Biochemist: The target is thiamine S protein from Methanomicrobiaceae: MRIKIKFYARFQEYFGSEIIKEIDNNSTDTLKSIAKSVTEDNPEGQAFIFDDAGNFYDYVILMKNGERIYSDDADEISAEDGDEIRIFPPVSGG

The starting nanobody, numbered sequentially, is: EVQLVESGGGVVQPGGSLRLSCVASRISSPSLVMAWYRQTPGNQRDWLATISIKGSPAYADSVKGRFTVSRDNAKNTVYLQMNSLRPEDTALYYCRDLFTGYWGQGTLVTVSS

The two are predicted to dock like this:
């Protein structure tokens, strides 16, 4: 299966705007495990998204196919072929 | 604009300890995520540690177990406790607000006998 991961704002500094990830069709990968996999080669950038316990920071915004996914749910949602995952830092109010 | 001022650098013997501070000013609330870096002459800045507003840390492998990042949000200050210092830790140390991208001016740490 093919998954598109898009990064926004200052996350792009570390990962660019888009990564295409090819995953085994029999995969049990979750949105969280996919995000960890595509960020693991840049530990500095990964530390902007995840803490050392492997959890998303509370300020990270996730979307799957245009719908908001909360961090508590990200480890329970499996990826599907053609999914688009968007990862944002917080939007500044000022 | 946010302003970041590092302090606490100095000369220390191998095996010694130092605590660096990074004070943020011109902000309306504590920074969401702060990081520490260091730079030696002729090299890029190396990421060392990151800490969220809630105090959740992440560390580079090279400093894990020796360096500890912490923060005091009431003082808009982030700290880097550096233990078991080695000559290789000699560098200019910077803090950065990762949300805004702004850097401090740096504080020099020299580990020398």
């Amino acid at each position: 299966m093919r998954i598109k991961i898009k990064f926004y704002a200052r996350f792009q500094e570390y990962f660019g705007s888009e990564i295409i990830k090819e995953i085994d069709n029999n995969s049990t990968d979750t949105l969280k495990s996919i995000a960890k996999s595509v960020t693991e080669d840049n530990p500095e950038g990964q530390a902007f998204i995840f803490d050392d316990a492997g959890n998303f920071y509370d300020y990270v915004i996730l979307m799957k196919n245009g719908e908001r996914i909360y961090s508590d749910d990200a480890d329970e949602i499996s990826a599907e072929d053609g999914d688009e995952i968007r990862i944002f830092p917080p939007v500044s109010g000022g | 604009e946010v302003q970041l001022v590092e302090s606490g650098g100095g000369v220390v013997q191998p095996g010694g300890s130092l605590r660096l501070s990074c004070v943020a000013s011109r902000i309306s609330s504590p920074s969401l995520v702060m990081a520490w870096y260091r730079q030696t002459p002729g090299n890029q800045r190396d990421w060392l540690a990151t800490i969220s507003i809630k105090g959740s840390p992440a560390y580079a492998d090279s400093v894990k177990g020796r360096f500890t990042v912490s923060r005091d949000n009431a003082k808009n200050t982030v700290y880097l406790q550096m233990n078991s210092l080695r000559p290789e830790d000699t560098a200019l140390y910077y803090c950065r607000d990762l949300f805004t991208g702004y850097w401090g001016q740096g504080t020099l740490v020299t580990v020398s006998s």

Structural biologist: Every structure and effect on binding here is computed rather than measured.

Biochemist: Is the Leu32Ile/Val33Leu/Pro57Ala candidate predicted to bind more tightly than our reference, the starting nanobody?

Structural biologist: No, predicted binding is weaker. Binder residue 32 moves from target Pro90 to Tyr59, Leu33 adds target Tyr57, and Ala57 keeps the backbone hydrogen bond to target Asp52. Binder Thr50, Lys54 and Ser56 lose packing, which may outweigh the gains.

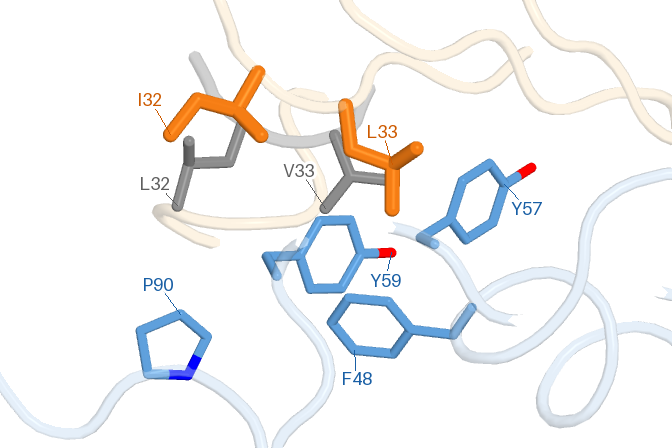
Val33Leu and Leu32Ile near target Phe48, Tyr57, Tyr59 and Pro90, with old side chains gray, new ones orange and target residues blue. Throughout, dashed lines are the polar contacts of just the one model drawn; the discussion ignores those that don't recur across predictions.

Biochemist: Would Arg96His/Leu98Tyr bind any differently?

Structural biologist: Essentially no differently, by prediction, so the reference stays. In CDR3, His96 loses arginine's salt bridge to target Glu13 and hydrogen bond to Tyr14, while Tyr98 adds packing against target Arg10 and Tyr14. The effects may cancel.

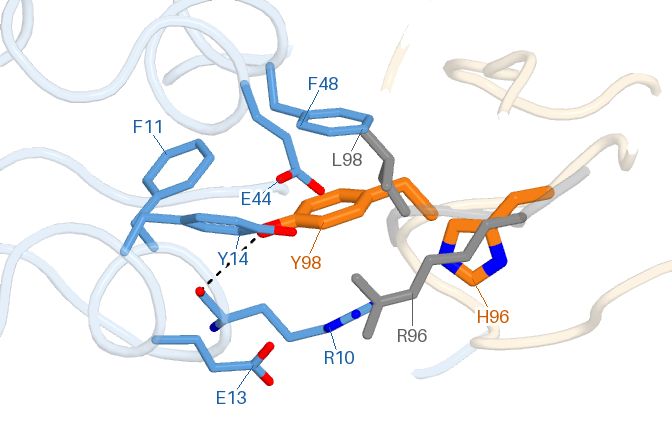
Arg96His/Leu98Tyr near target Arg10, Glu13 and Tyr14.

Biochemist: Is Thr50Leu/Leu98Trp a stronger binder or a weaker one?

Structural biologist: A weaker one, in the model. Leu50 reaches beyond target Ala47 to Phe48 and Tyr57, and Trp98 adds target Phe11 and Tyr14. Binder framework residues Tyr37 and Trp47 lose some contacts, so the bulk may disturb the fit.

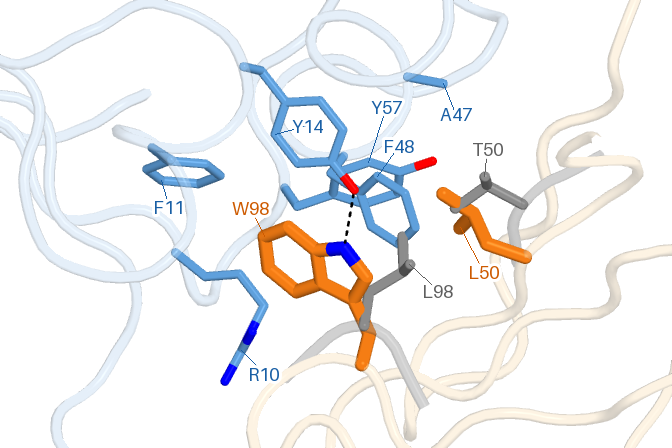
Thr50Leu/Leu98Trp near target Phe11, Tyr14, Ala47 and Phe48.

Biochemist: Does Val33Phe/Gly101Asp tighten or loosen the modelled complex?

Structural biologist: It loosens it greatly, leaving no reliable pose. Val33, in CDR1, sits against target Phe48 and Tyr59, while Gly101 only grazes target Arg10. A ring may not fit at 33, but neither mutation is isolated.

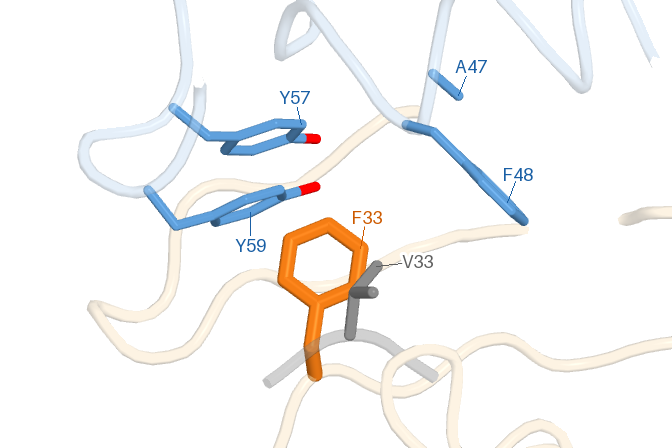
Val33Phe near target Phe48, Tyr57 and Tyr59.

Biochemist: Does Ser56Pro reduce affinity?

Structural biologist: Yes, predicted affinity falls. This CDR2 residue keeps target Asp51 but loses Tyr57. Binder Lys54 also loses its salt bridge to target Asp58, and binder Tyr59 its backbone hydrogen bond to target Asp52. Proline's rigidity may distort the loop.

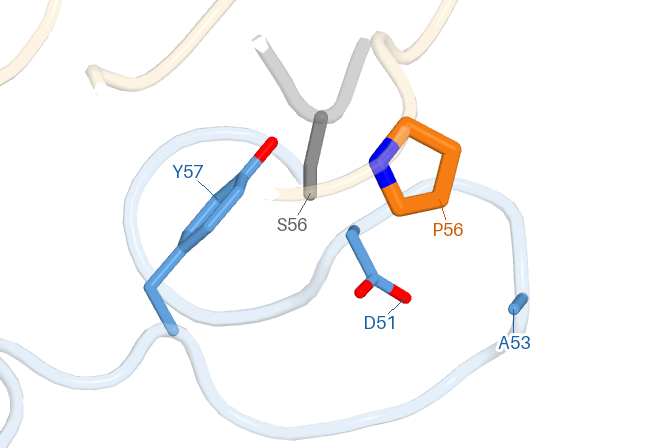
Ser56Pro near target Asp51 and Tyr57.

Biochemist: Does Ser52Gln/Thr100Lys bind more tightly than the reference?

Structural biologist: No, predicted binding is far weaker, with no trustworthy pose. Ser52 lies against target Tyr57, where glutamine may be too long. Thr100 brushes target Arg10, which could repel lysine. Either might be responsible.

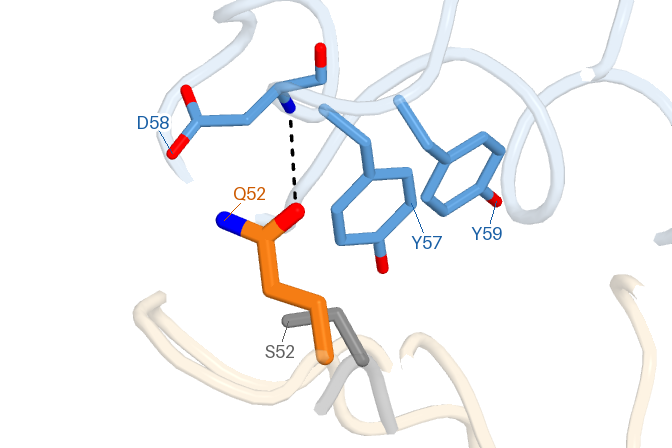
Ser52Gln near target Tyr57, Asp58 and Tyr59.

Biochemist: Would Val33Leu alone change binding?

Structural biologist: Yes, it is predicted to weaken it. Leucine keeps target Phe48 but trades Tyr59 for Tyr57, and binder Lys54 and Ser56 lose packing. Even one extra carbon seems to unsettle CDR2.

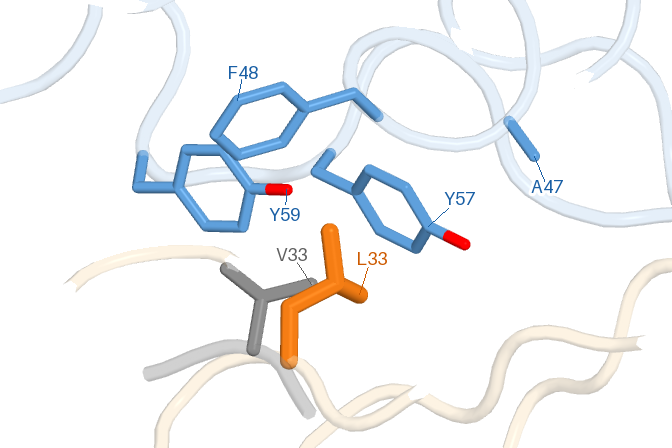
Val33Leu near target Phe48, Tyr57 and Tyr59.

Biochemist: Which describes Leu32Met/Ser52Val, stronger or weaker?

Structural biologist: Weaker, as computed. Met32 leaves target Pro90 for Tyr59, and Val52 still meets target Tyr57. The salt bridge from binder Lys54 to target Asp58 disappears, plausibly contributing.

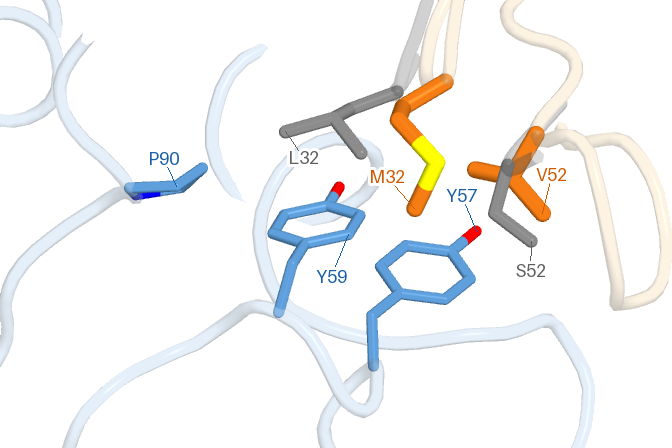
Leu32Met/Ser52Val near target Tyr57, Tyr59 and Pro90.

Biochemist: Does Leu32Gly/Val33Pro/Gly101Asn tighten or loosen the complex?

Structural biologist: The modelled complex loosens sharply. Gly32 gives up target Pro90, and Pro33 loses target Phe48, although Asn101 now rests against target Arg10. Stripping hydrophobic contact from CDR1 is a likely cost.

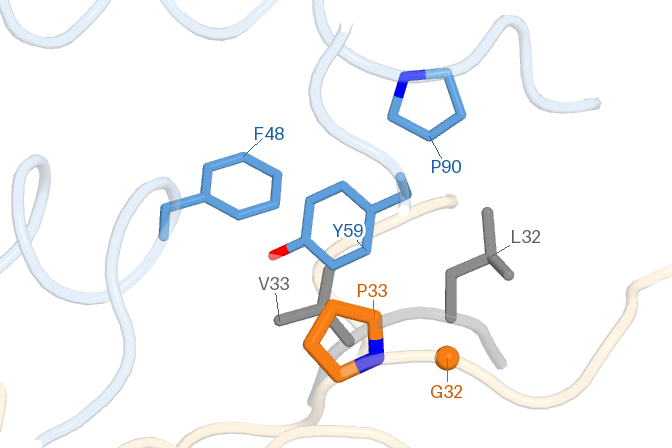
Leu32Gly and Val33Pro near target Phe48, Tyr59 and Pro90.

Biochemist: Does Leu32Ile/Val33Leu/Thr100Asp reduce affinity?

Structural biologist: Yes, predicted affinity drops steeply. The contacts shift as in the first candidate, and Asp100 adds a hydrogen bond to target Ser92. That doesn't explain the larger drop, though partly burying a charge could be costly.

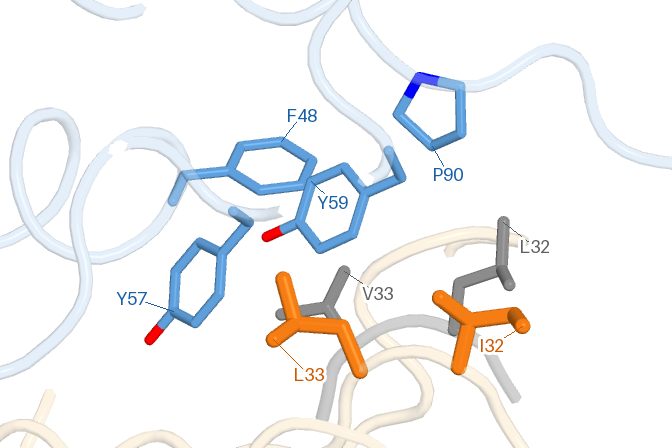
Leu32Ile and Val33Leu near target Phe48, Tyr57, Tyr59 and Pro90.

Biochemist: Does Ala58Val bind more tightly?

Structural biologist: No, predicted binding is essentially unchanged, and the starting nanobody remains the reference. Valine keeps target Ala47 and Asp51 and adds Asp52, but binder Lys54 and Ser56 lose packing, perhaps an even trade.

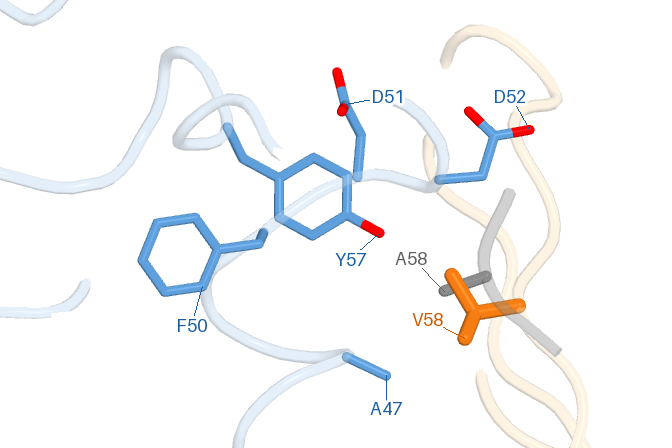
Ala58Val near target Ala47, Asp51 and Asp52.

Biochemist: Would Phe99Ile bind any differently?

Structural biologist: Yes, more strongly in the model, and it becomes the reference. In CDR3, phenylalanine touches target Pro90 and Ser92. Isoleucine contacts target Phe48, Tyr59 and Pro90, and its backbone hydrogen-bonds to target Arg10. The smaller, branched side chain seems to fit this hydrophobic patch better.

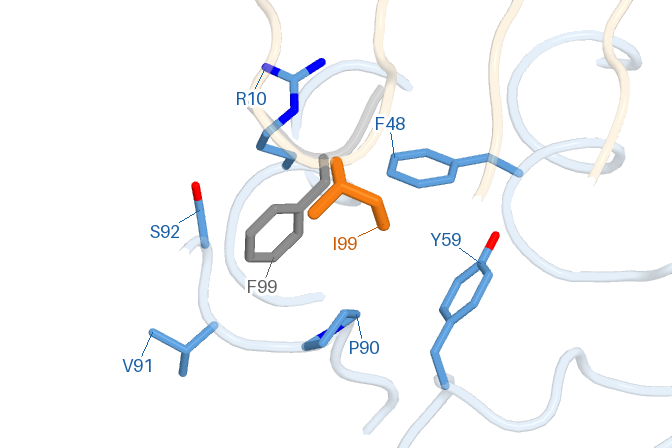
Phe99Ile near target Arg10, Phe48, Tyr59 and Pro90.

Biochemist: Added to that, does Pro57Thr/Thr100Ser make a stronger binder or a weaker one?

Structural biologist: A stronger one, by prediction, so both mutations carry forward. In the reference, Pro57 now only packs against target Asp52; Thr57 restores their backbone hydrogen bond. Residue 100 still just skims target Arg10 and Ser92. Binder Lys54, Ser56 and Ala58 regain packing while Ile99 loses target Arg10 and Tyr59. CDR2 may sit better, but the credit can't be divided.

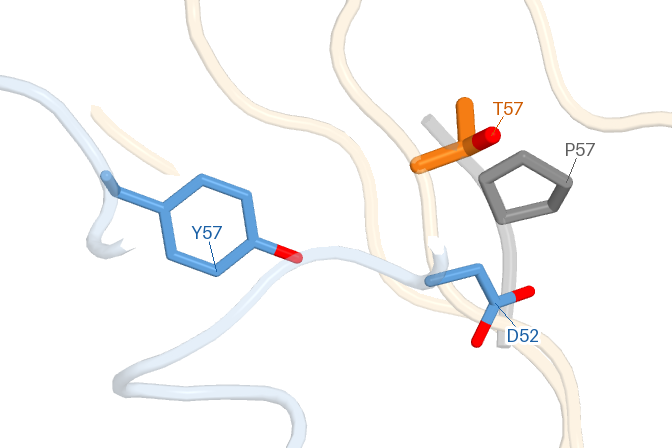
Pro57Thr near target Asp52 and Tyr57.

Biochemist: Does Ser29Arg/Leu32Ile/Ile53Leu tighten or loosen that complex?

Structural biologist: It tightens the modelled complex and becomes the reference. The contacts don't show why. Ile32 touches target Tyr59 and Pro90 just as leucine does, and binder residues 29 and 53 make no lasting contact before or after.

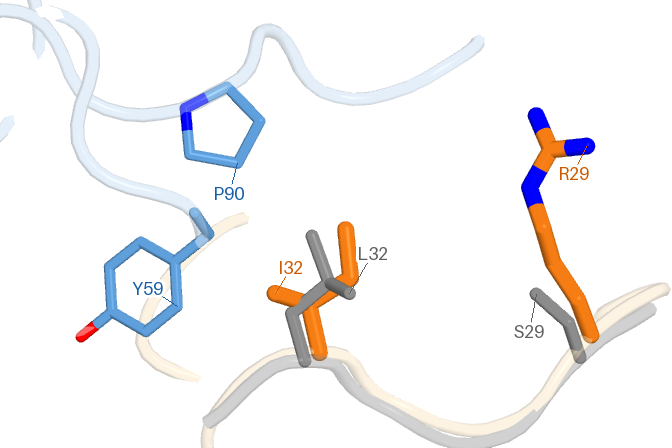
Leu32Ile and Ser29Arg, with target Tyr59 and Pro90.

Biochemist: Does Ser56Tyr/Ser100Asp reduce affinity?

Structural biologist: Yes, predicted affinity falls greatly. Residue 56 moves from target Asp51 and Tyr57 to Arg10, Glu13 and Tyr14, implying a different pose. Binder Arg96 loses its bonds to the last two, and Asp100 makes no stable contact. Tyrosine may be too large for the original site, though aspartate at 100 is again a suspect.

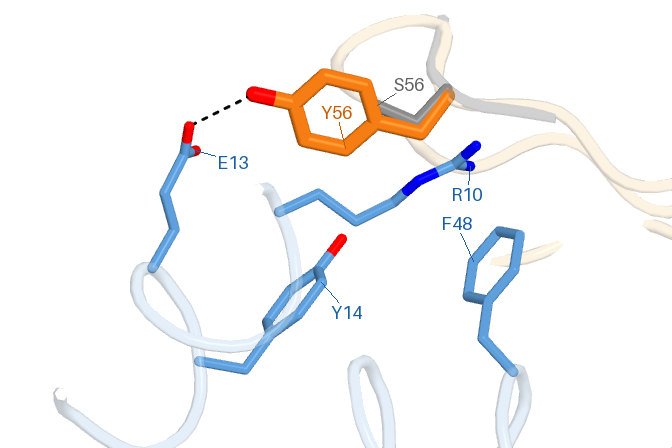
Ser56Tyr near target Arg10, Glu13 and Tyr14, with the old binder laid onto the new pose.

Biochemist: Does Leu98Ala bind more tightly than the reference?

Structural biologist: No, computed binding is far weaker. Alanine still touches target Phe48 but loses the backbone hydrogen bond to target Arg10, and binder Ile99 slips off that phenylalanine. Leucine's size probably helps hold CDR3 in place.

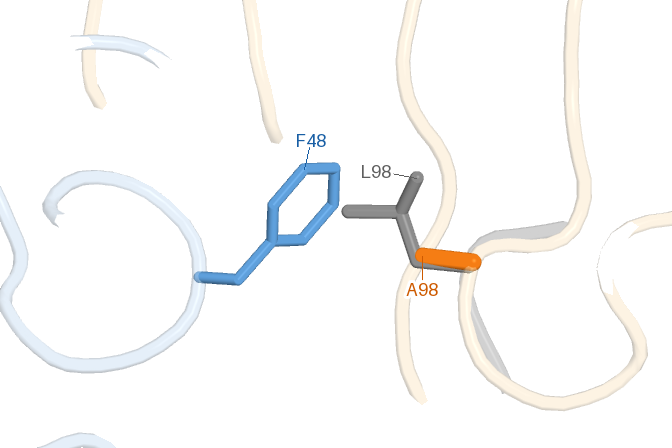
Leu98Ala near target Phe48.

Biochemist: Would Thr50Ser/Ile99Leu bind any differently?

Structural biologist: Yes, far more weakly in the model. Ser50 loses most of its contact with target Ala47, Leu99 keeps target Phe48 and Pro90 but loses Ser92, and binder Arg96 loses its salt bridge. Both mutations remove branching next to the backbone, which may matter at either site.

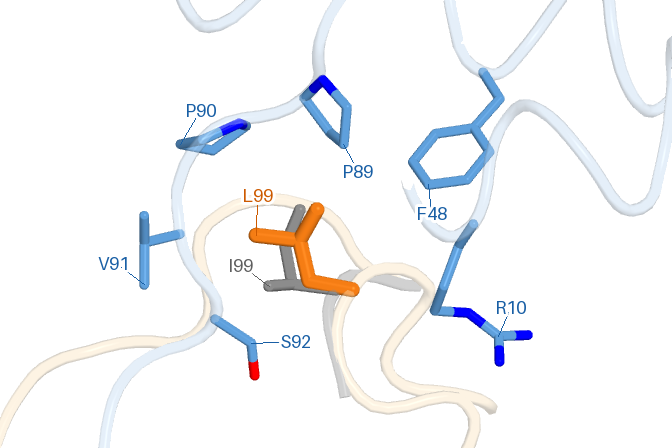
Ile99Leu near target Phe48, Pro90 and Ser92.

Biochemist: Which candidate is best overall?

Structural biologist: The one carrying Ser29Arg/Leu32Ile/Ile53Leu/Pro57Thr/Phe99Ile/Thr100Ser. It has a confidently modelled interface and is predicted to bind far better than the start: EVQLVESGGGVVQPGGSLRLSCVASRISRPSIVMAWYRQTPGNQRDWLATISLKGSTAYADSVKGRFTVSRDNAKNTVYLQMNSLRPEDTALYYCRDLISGYWGQGTLVTVSS

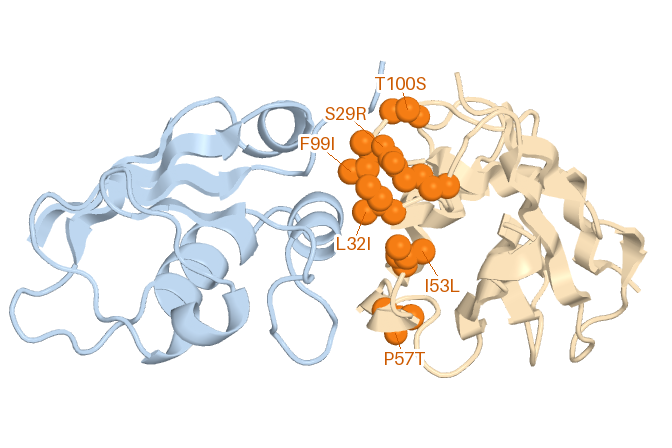
The final complex, with the target pale blue, the binder pale orange and side chains differing from the start as orange spheres.

Biochemist: What does this target want from a binder?

Structural biologist: The predictions favor closely fitted aliphatic side chains on target Phe48, Tyr59 and Pro90, supplied by binder Ile32, Val33, Leu98 and Ile99. Single mutations support the last three.

Around that core, they favor polar partners: binder Arg96 for target Glu13 and Tyr14, Lys54 for target Asp58, and Tyr37 for target Glu44, with binder Trp47 packed alongside. Target Asp52 is held by binder Lys64 and the backbone of binder Thr57 and Tyr59. Compact residues at binder positions 50, 52 and 56 appear to let CDR2 lie close.

They disfavor enlarging binder Val33, shrinking Leu98 to alanine and putting proline at 56. Charges at 100 also look risky, though they appear only alongside other mutations. Extra contacts at one position often come with losses at another, so it is the fit of the whole interface that counts.